The target is sporulation protein YqfC from Caldicellulosiruptor.

Target sequence: MKKSKTLKEVIQASQVPREIITNEPRITLIGEDEVVVENHKGLILYEEGLVKINTVRHPLYIKGSGLLIKKMDEEVMVISGRIRSIEYISLNEEKEK

Starting binder: SKELKKLSRLEVDVVKQDNGDYDIVINIRYSDGEEATLTATIKEDSDETLEEQFEEVYEAILENLPISEKDAKVVAINVKFKVKELQ

Backbone model:
Amino acid sequence: MKKSKTLKEVIQASQVPREIITNEPRITLIGEDEVVVENHKGLILYEEGLVKINTVRHPLYIKGSGLLIKKMDEEVMVISGRIRSIEYISLNEEKEK
Amino acid sequence: SKELKKLSRLEVDVVKQDNGDYDIVINIRYSDGEEATLTATIKEDSDETLEEQFEEVYEAILENLPISEKDAKVVAINVKFKVKELQ
Repeated sequence: MKKSKTLKEVIQASQVPREIITNEPRITLIGEDEVVVENHKGLILYEEGLVKINTVRHPLYIKGSGLLIKKMDEEVMVISGRIRSIEYISLNEEKEK
Repeated sequence: SKELKKLSRLEVDVVKQDNGDYDIVINIRYSDGEEATLTATIKEDSDETLEEQFEEVYEAILENLPISEKDAKVVAINVKFKVKELQ
């Protein structure tokens, strides 16, 4: 029997329409100021304007200002701040350096 | 009381050595612009389990960096992810 996770912050936003369990991250944007990332594979880089998050596929880029990791455990990461964009950018497409 | 600083940047690098040890470099910038580097090693040939060694890394983070427990947990979890990627 599979157990549902309890993510109160996700419930406050809206239902995610797809419930299929995958290795892919689940990303929930709450308003313009909070992102919840489930099934992450840790941080690649954390800084005030950019949080790069590892996943099973492509790195996830959360760009904005005042970005702060509000909570983190091995499954869930919660980022607060002024969210400007959320993008998947492959390592091959990232500029060198 | 201890004056705590907020993280503004974090990068964790891990290299697996030929003998199986993991050499860890933790690079931090605080919101005041100061930077810090903490290094640690996870030993392949140890009497301690991997989880026990991760707990020691967490304690070393708290002891050596002037950051909150929440921020120390962020750092420690990322050390775990980086090491597990190389297992």

All structures and binding outcomes here are computed predictions, not measurements.

The first trial makes p.Leu10Gln in the binder's first strand. Judged against the starting design, our initial reference, it confers greatly diminished predicted binding. Leu10 packs against the target's Tyr46 and shares a backbone hydrogen bond with it. Glutamine touches Tyr46 and nearby Leu43 but loses that bond, suggesting that a polar amide sits poorly among these hydrophobic neighbours.

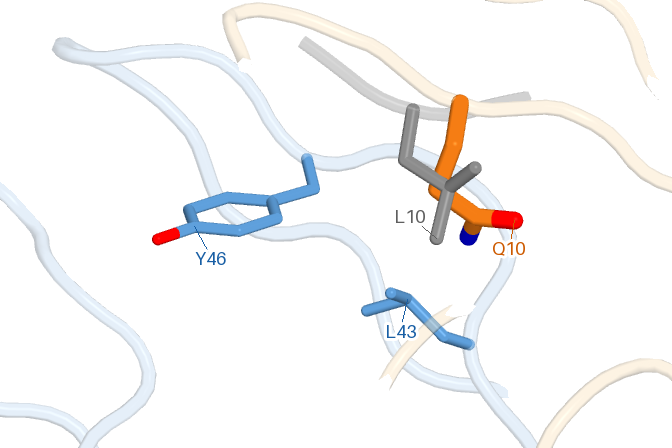
The p.Leu10Gln site with the target's Leu43 and Tyr46, showing the old side chain in gray, the new in orange and target residues in blue. Here and below, any dashes link polar atoms that lie close in one sampled model; the description keeps to bonds found in a majority of the models.

Next, p.Glu11Ser with p.Ile77Pro versus the reference: a large predicted advantage to the reference. The variant cannot be placed reliably on the target. Glu11 only grazes the target's Ile44 and Leu45, whereas Ile77, in the binder's second helix, rests on its Met72 and Asp73. Proline may disrupt that helix, though neither mutation is tested alone.

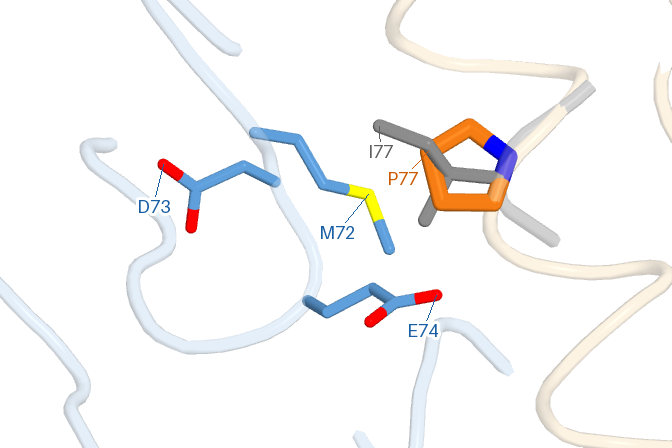
The p.Ile77Pro site with the target's Met72, Asp73 and Glu74.

For p.Leu10Ser, the model expects binding to fall steeply. No dependable binding arrangement emerges. Small, polar serine probably cannot replace leucine's hydrophobic contact with the target's Tyr46.

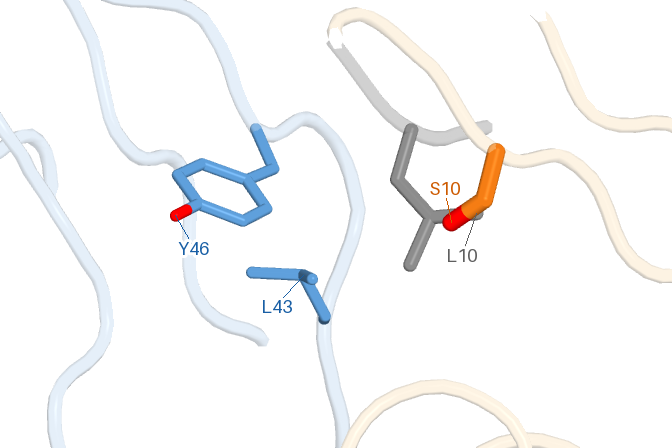
The p.Leu10Ser site with the target's Leu43 and Tyr46.

Judged against the reference, p.Leu7Gly confers much weaker predicted binding. Leu7 leans on the target's Tyr46 from the loop before the first strand. Glycine removes that side chain and frees the backbone, either of which could explain why the variant's position is uncertain.

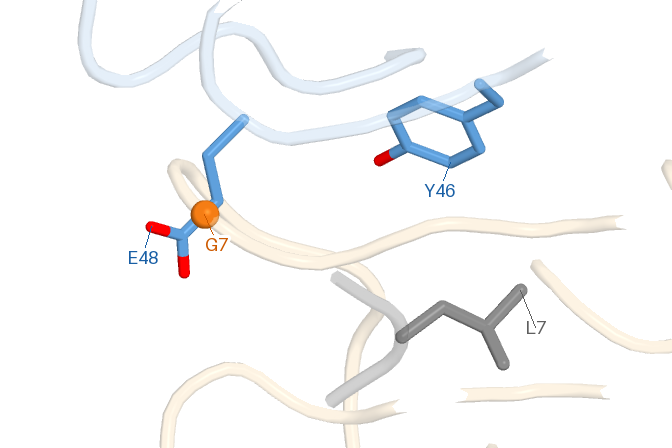
The p.Leu7Gly variant laid onto the reference's pose, with the target's Tyr46 and Glu48.

With p.Leu10Val set against the reference, the predicted advantage goes firmly to the reference. Valine is hydrophobic and comfortable in strands, yet the model finds no convincing fit. Covering the target's Tyr46 seems to need leucine's reach and shape as well.

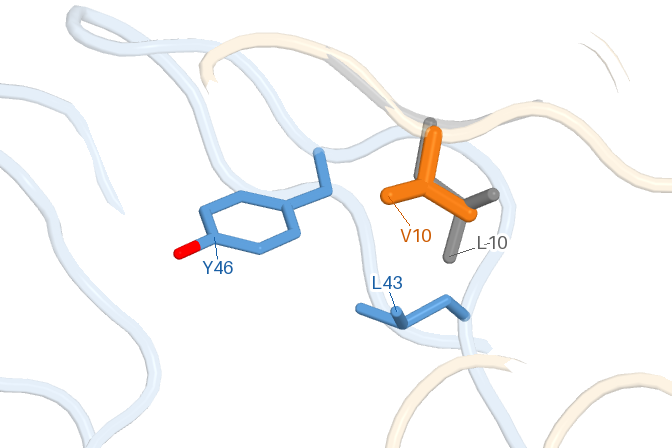
The p.Leu10Val site with the target's Leu43 and Tyr46.

For p.Arg9Leu together with p.Phe81Tyr, the model expects binding to drop sharply. In the reference, Arg9 touches the target's Leu45 and forms a salt bridge with its Glu47, while Phe81 lies against its His40, Lys41, Gly42 and Glu74. Leucine cannot pair with a charge, and tyrosine adds a hydroxyl that needs room and a partner. Either could leave the complex as poorly defined as it is.

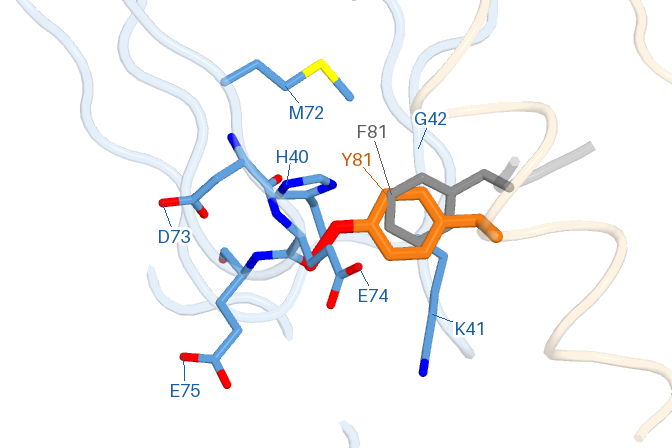
The p.Phe81Tyr site with target residues including His40, Lys41, Gly42 and Glu74.

Judged against the reference, p.Leu7His with p.Phe81Tyr confers far poorer predicted binding. Again there is no trustworthy placement. Histidine offers the target's Tyr46 a more polar neighbour than leucine does. Tyr81 is common to both of these pairs, which casts suspicion on it without isolating it.

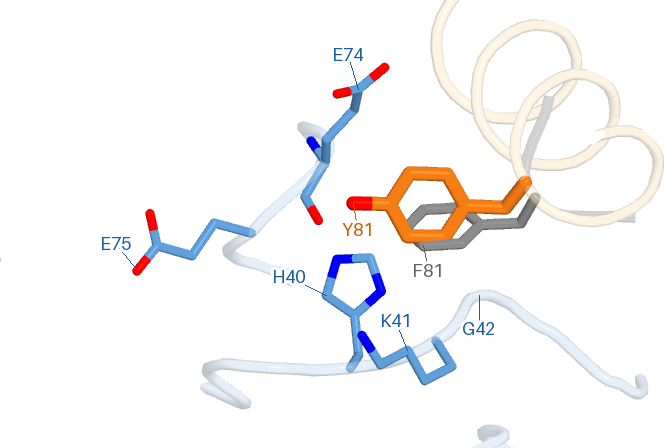
The p.Phe81Tyr site with the target's His40, Lys41, Gly42 and Glu74, the variant laid onto the reference's pose.

Now p.Lys6Pro versus the reference: predicted advantage to the variant, which becomes the new reference. Neither residue makes lasting contact with the target, and the binder's Lys84 even loses its salt bridge to the target's Glu74. The contacts don't explain the gain, though proline may stiffen the loop leading into the binding strand.

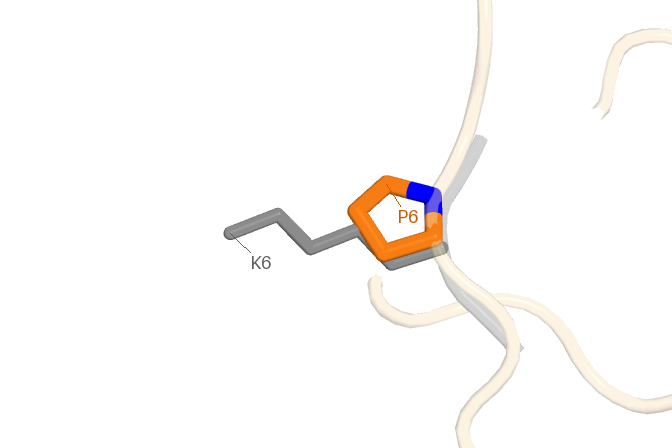
The p.Lys6Pro site, with no target residue close enough to draw.

For p.Val74Trp plus p.Asn78Val, both in the second helix, the model expects binding to fall a long way. Tryptophan keeps valine's contacts with the target's Ile69 and Met72 and adds its Lys70, while Val78 cannot make asparagine's hydrogen bond to the target's Leu43 backbone. The binder shifts, and its own Lys70 loses a hydrogen bond to the Ile69 backbone. Crowding by the large ring is a plausible cause.

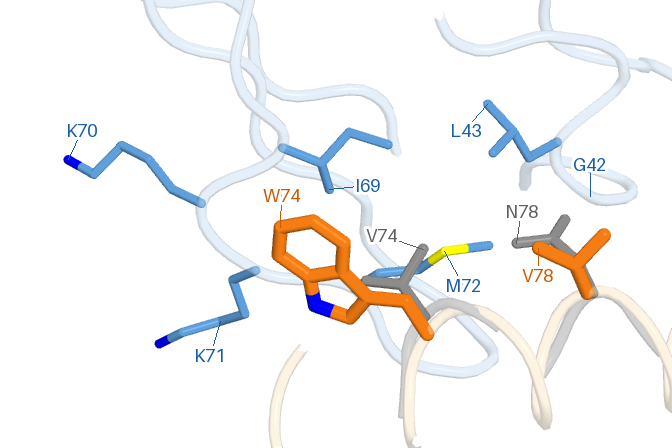
The p.Val74Trp and p.Asn78Val sites with target residues including Leu43, Ile69, Lys70 and Met72.

Judged against the reference, p.Ile28Leu with p.Asn78Thr confers improved predicted binding, and both are carried forward. Position 28, in the second strand, has no steady target contact either way. Thr78 stays against the target's Leu43 but gives up the hydrogen bond and the Met72 contact. Elsewhere, the binder's Leu7 gains a backbone hydrogen bond to the target's Tyr46, Ile77 reaches its Glu74, and Arg9 leaves its Leu45. The binder may be settling more comfortably, but the credit cannot be divided.

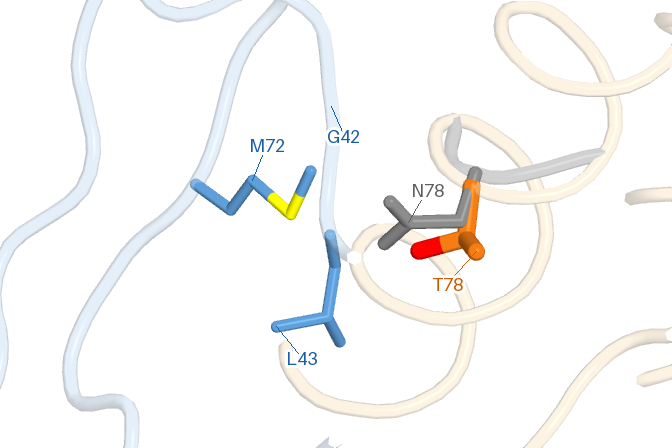
The p.Asn78Thr site with the target's Gly42, Leu43 and Met72.

Comparing p.Val74Tyr with the reference gives a wide predicted advantage to the reference. Valine nestles against the target's Ile69 and Met72, whereas the tyrosine variant has no reliable placement. As with tryptophan, the inference is that an aromatic ring is too big here.

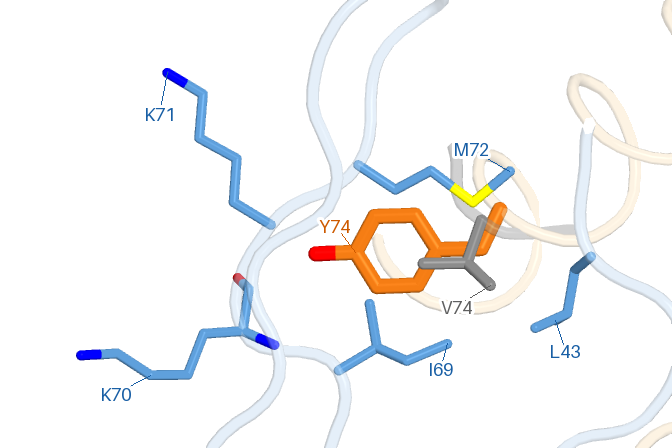
The p.Val74Tyr site with target residues including Leu43, Ile69 and Met72.

For p.Pro6Phe with p.Leu7Trp, the model expects binding to decline steeply. Phe6 finds no lasting partner. Trp7 packs against the target's Tyr46 but lacks Leu7's backbone hydrogen bond, and the binder's Ser8 loses its backbone bond to the target's Glu48. Renewed contact between the binder's Arg9 and the target's Leu45 apparently cannot offset the loosened strand pairing.

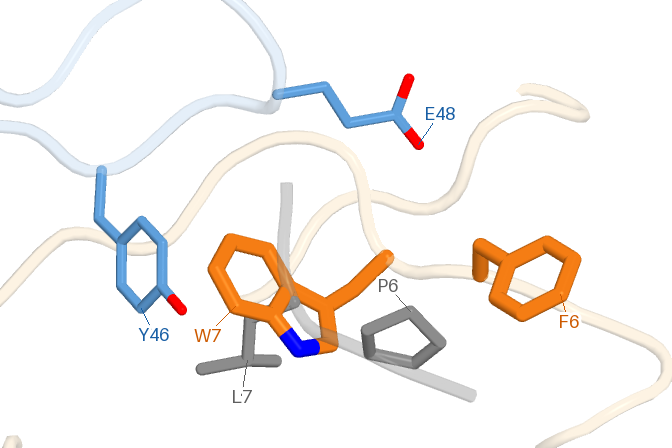
The p.Pro6Phe and p.Leu7Trp sites with the target's Tyr46 and Glu48, the old binder laid onto the new pose.

Judged against the reference, p.Lys70Met with p.Thr78Asn confers greatly reduced predicted binding. Asn78 restores the hydrogen bond to the target's Leu43 backbone. Met70, however, trades lysine's bond to the target's Ile69 backbone and contact with its Lys70 for contact with its Lys71. Methionine's side chain cannot donate a hydrogen bond, which may matter, although undoing Thr78 could also contribute.

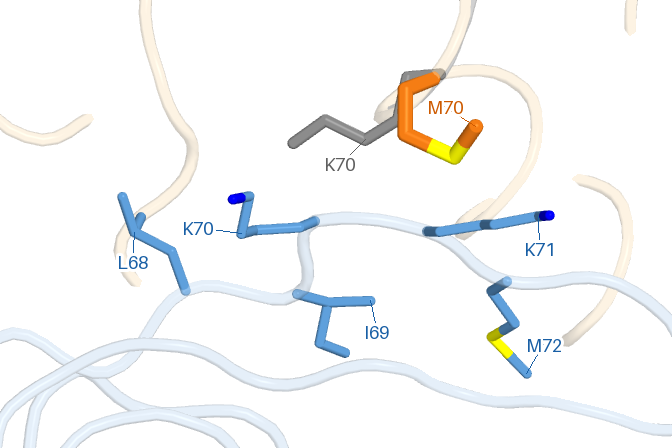
The p.Lys70Met site with target residues including Ile69, Lys70 and Lys71.

Then p.Leu10Phe versus the reference: a large predicted advantage to the reference. Phenylalanine keeps the contacts with the target's Leu43 and Tyr46, backbone bond included. At the target's Glu74, the binder's Lys84 regains its salt bridge while Ile77 loses touch. These changes hardly explain such a drop, but the ring may fit less well than leucine.

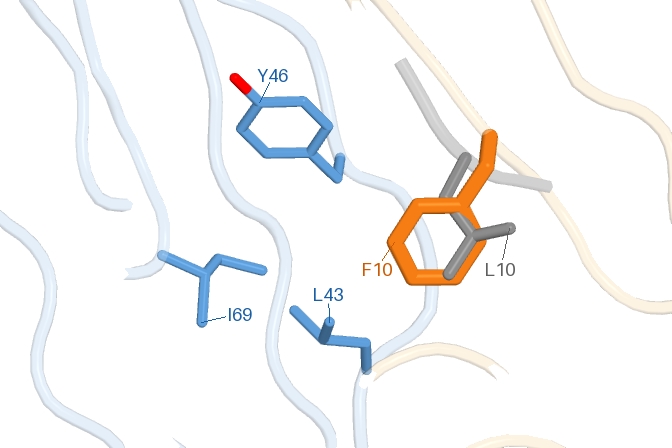
The p.Leu10Phe site with the target's Leu43, Tyr46 and Ile69.

For p.Lys73Val, the model expects binding to fall markedly. Lys73 only brushes the target's Met72, valine makes no steady contact, and the binder's Ile77 slips off the target's Glu74. The contacts say little, but valine is a poor helix former and removes a positive charge near an acidic target loop.

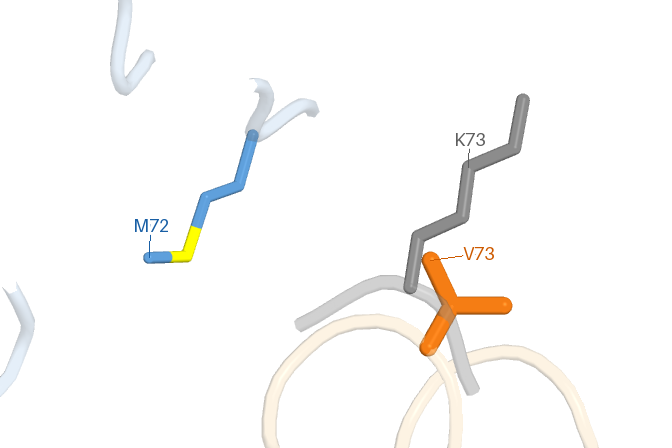
The p.Lys73Val site with the target's Met72.

Judged against the reference, p.Ile77Leu confers stronger predicted binding and is kept. Leucine holds the contacts with the target's Met72 and Asp73. It and the binder's Lys80 stop packing against the target's Glu74, while the binder's Phe81 now reaches Met72. Leucine suits helices better than isoleucine and may let this one close more snugly around the methionine.

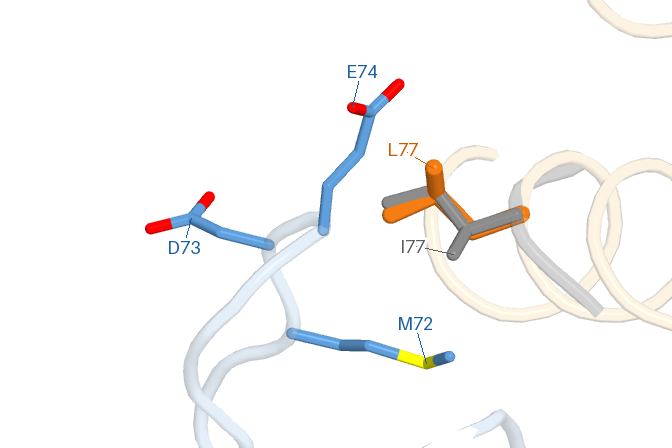
The p.Ile77Leu site with the target's Met72, Asp73 and Glu74.

Weighing p.Phe81Gln against the reference, the prediction heavily favors the reference. Phenylalanine spans the target's His40, Lys41, Gly42, Met72 and Glu74. Glutamine retains only Gly42 and the binder shifts, suggesting that the broad ring anchors this part of the helix.

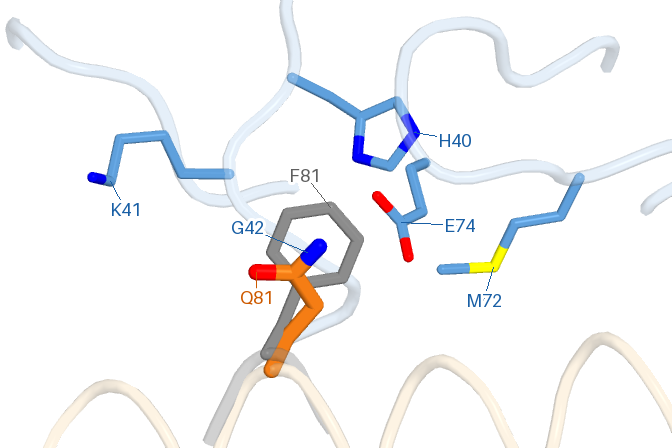
The p.Phe81Gln site with the target's His40, Lys41, Gly42, Met72 and Glu74.

For p.Arg9Gln with p.Leu77Phe, the model expects binding to drop substantially. Gln9 still touches the target's Glu47 but forms no salt bridge. Phe77 adds the target's Glu74 to leucine's contacts, while the binder's Leu7 gains packing against the target's Tyr46 and Leu10 leaves its Leu43. The lost charge pair, the bulkier ring or both may be responsible.

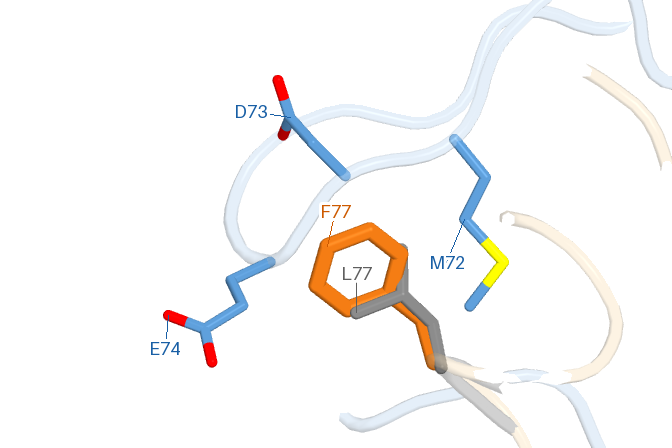
The p.Leu77Phe site with the target's Met72, Asp73 and Glu74.

The best design overall carries p.Lys6Pro, p.Ile28Leu, p.Ile77Leu and p.Asn78Thr. It is predicted to bind far better than the starting design, with a confidently modelled interface.

Final binder: SKELKPLSRLEVDVVKQDNGDYDIVINLRYSDGEEATLTATIKEDSDETLEEQFEEVYEAILENLPISEKDAKVVALTVKFKVKELQ

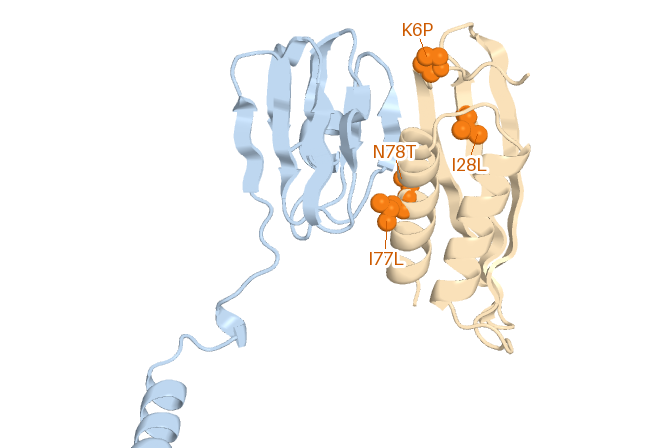
The whole final complex, with the target pale blue, the binder pale orange and side chains that differ from the start as orange spheres.

The predictions favor a binder that holds YqfC with a strand and a helix. Along the strand and its preceding loop, Leu7, Ser8 and Leu10 make backbone hydrogen bonds to the target's Tyr46 and Glu48, and Arg9 supplies a positive charge for its Glu47. Position 10 prefers leucine over every polar, smaller or aromatic replacement tried, and proline suits position 6.

On the helix, the predictions favor compact Val74, aliphatic Leu77 and aromatic Phe81 around the target's Met72, with Thr78 (tested alongside Leu28) against its Leu43. Polar side chains border this patch: the binder's Lys70 bonds to the target's Ile69 backbone, Lys73 and Lys80 pair with its Asp73 and Glu74, and Glu85 bonds to its Asn54. The models argue against large rings at position 74, replacing Phe81, and changes that loosen the strand pairing or are likely to strain the helix.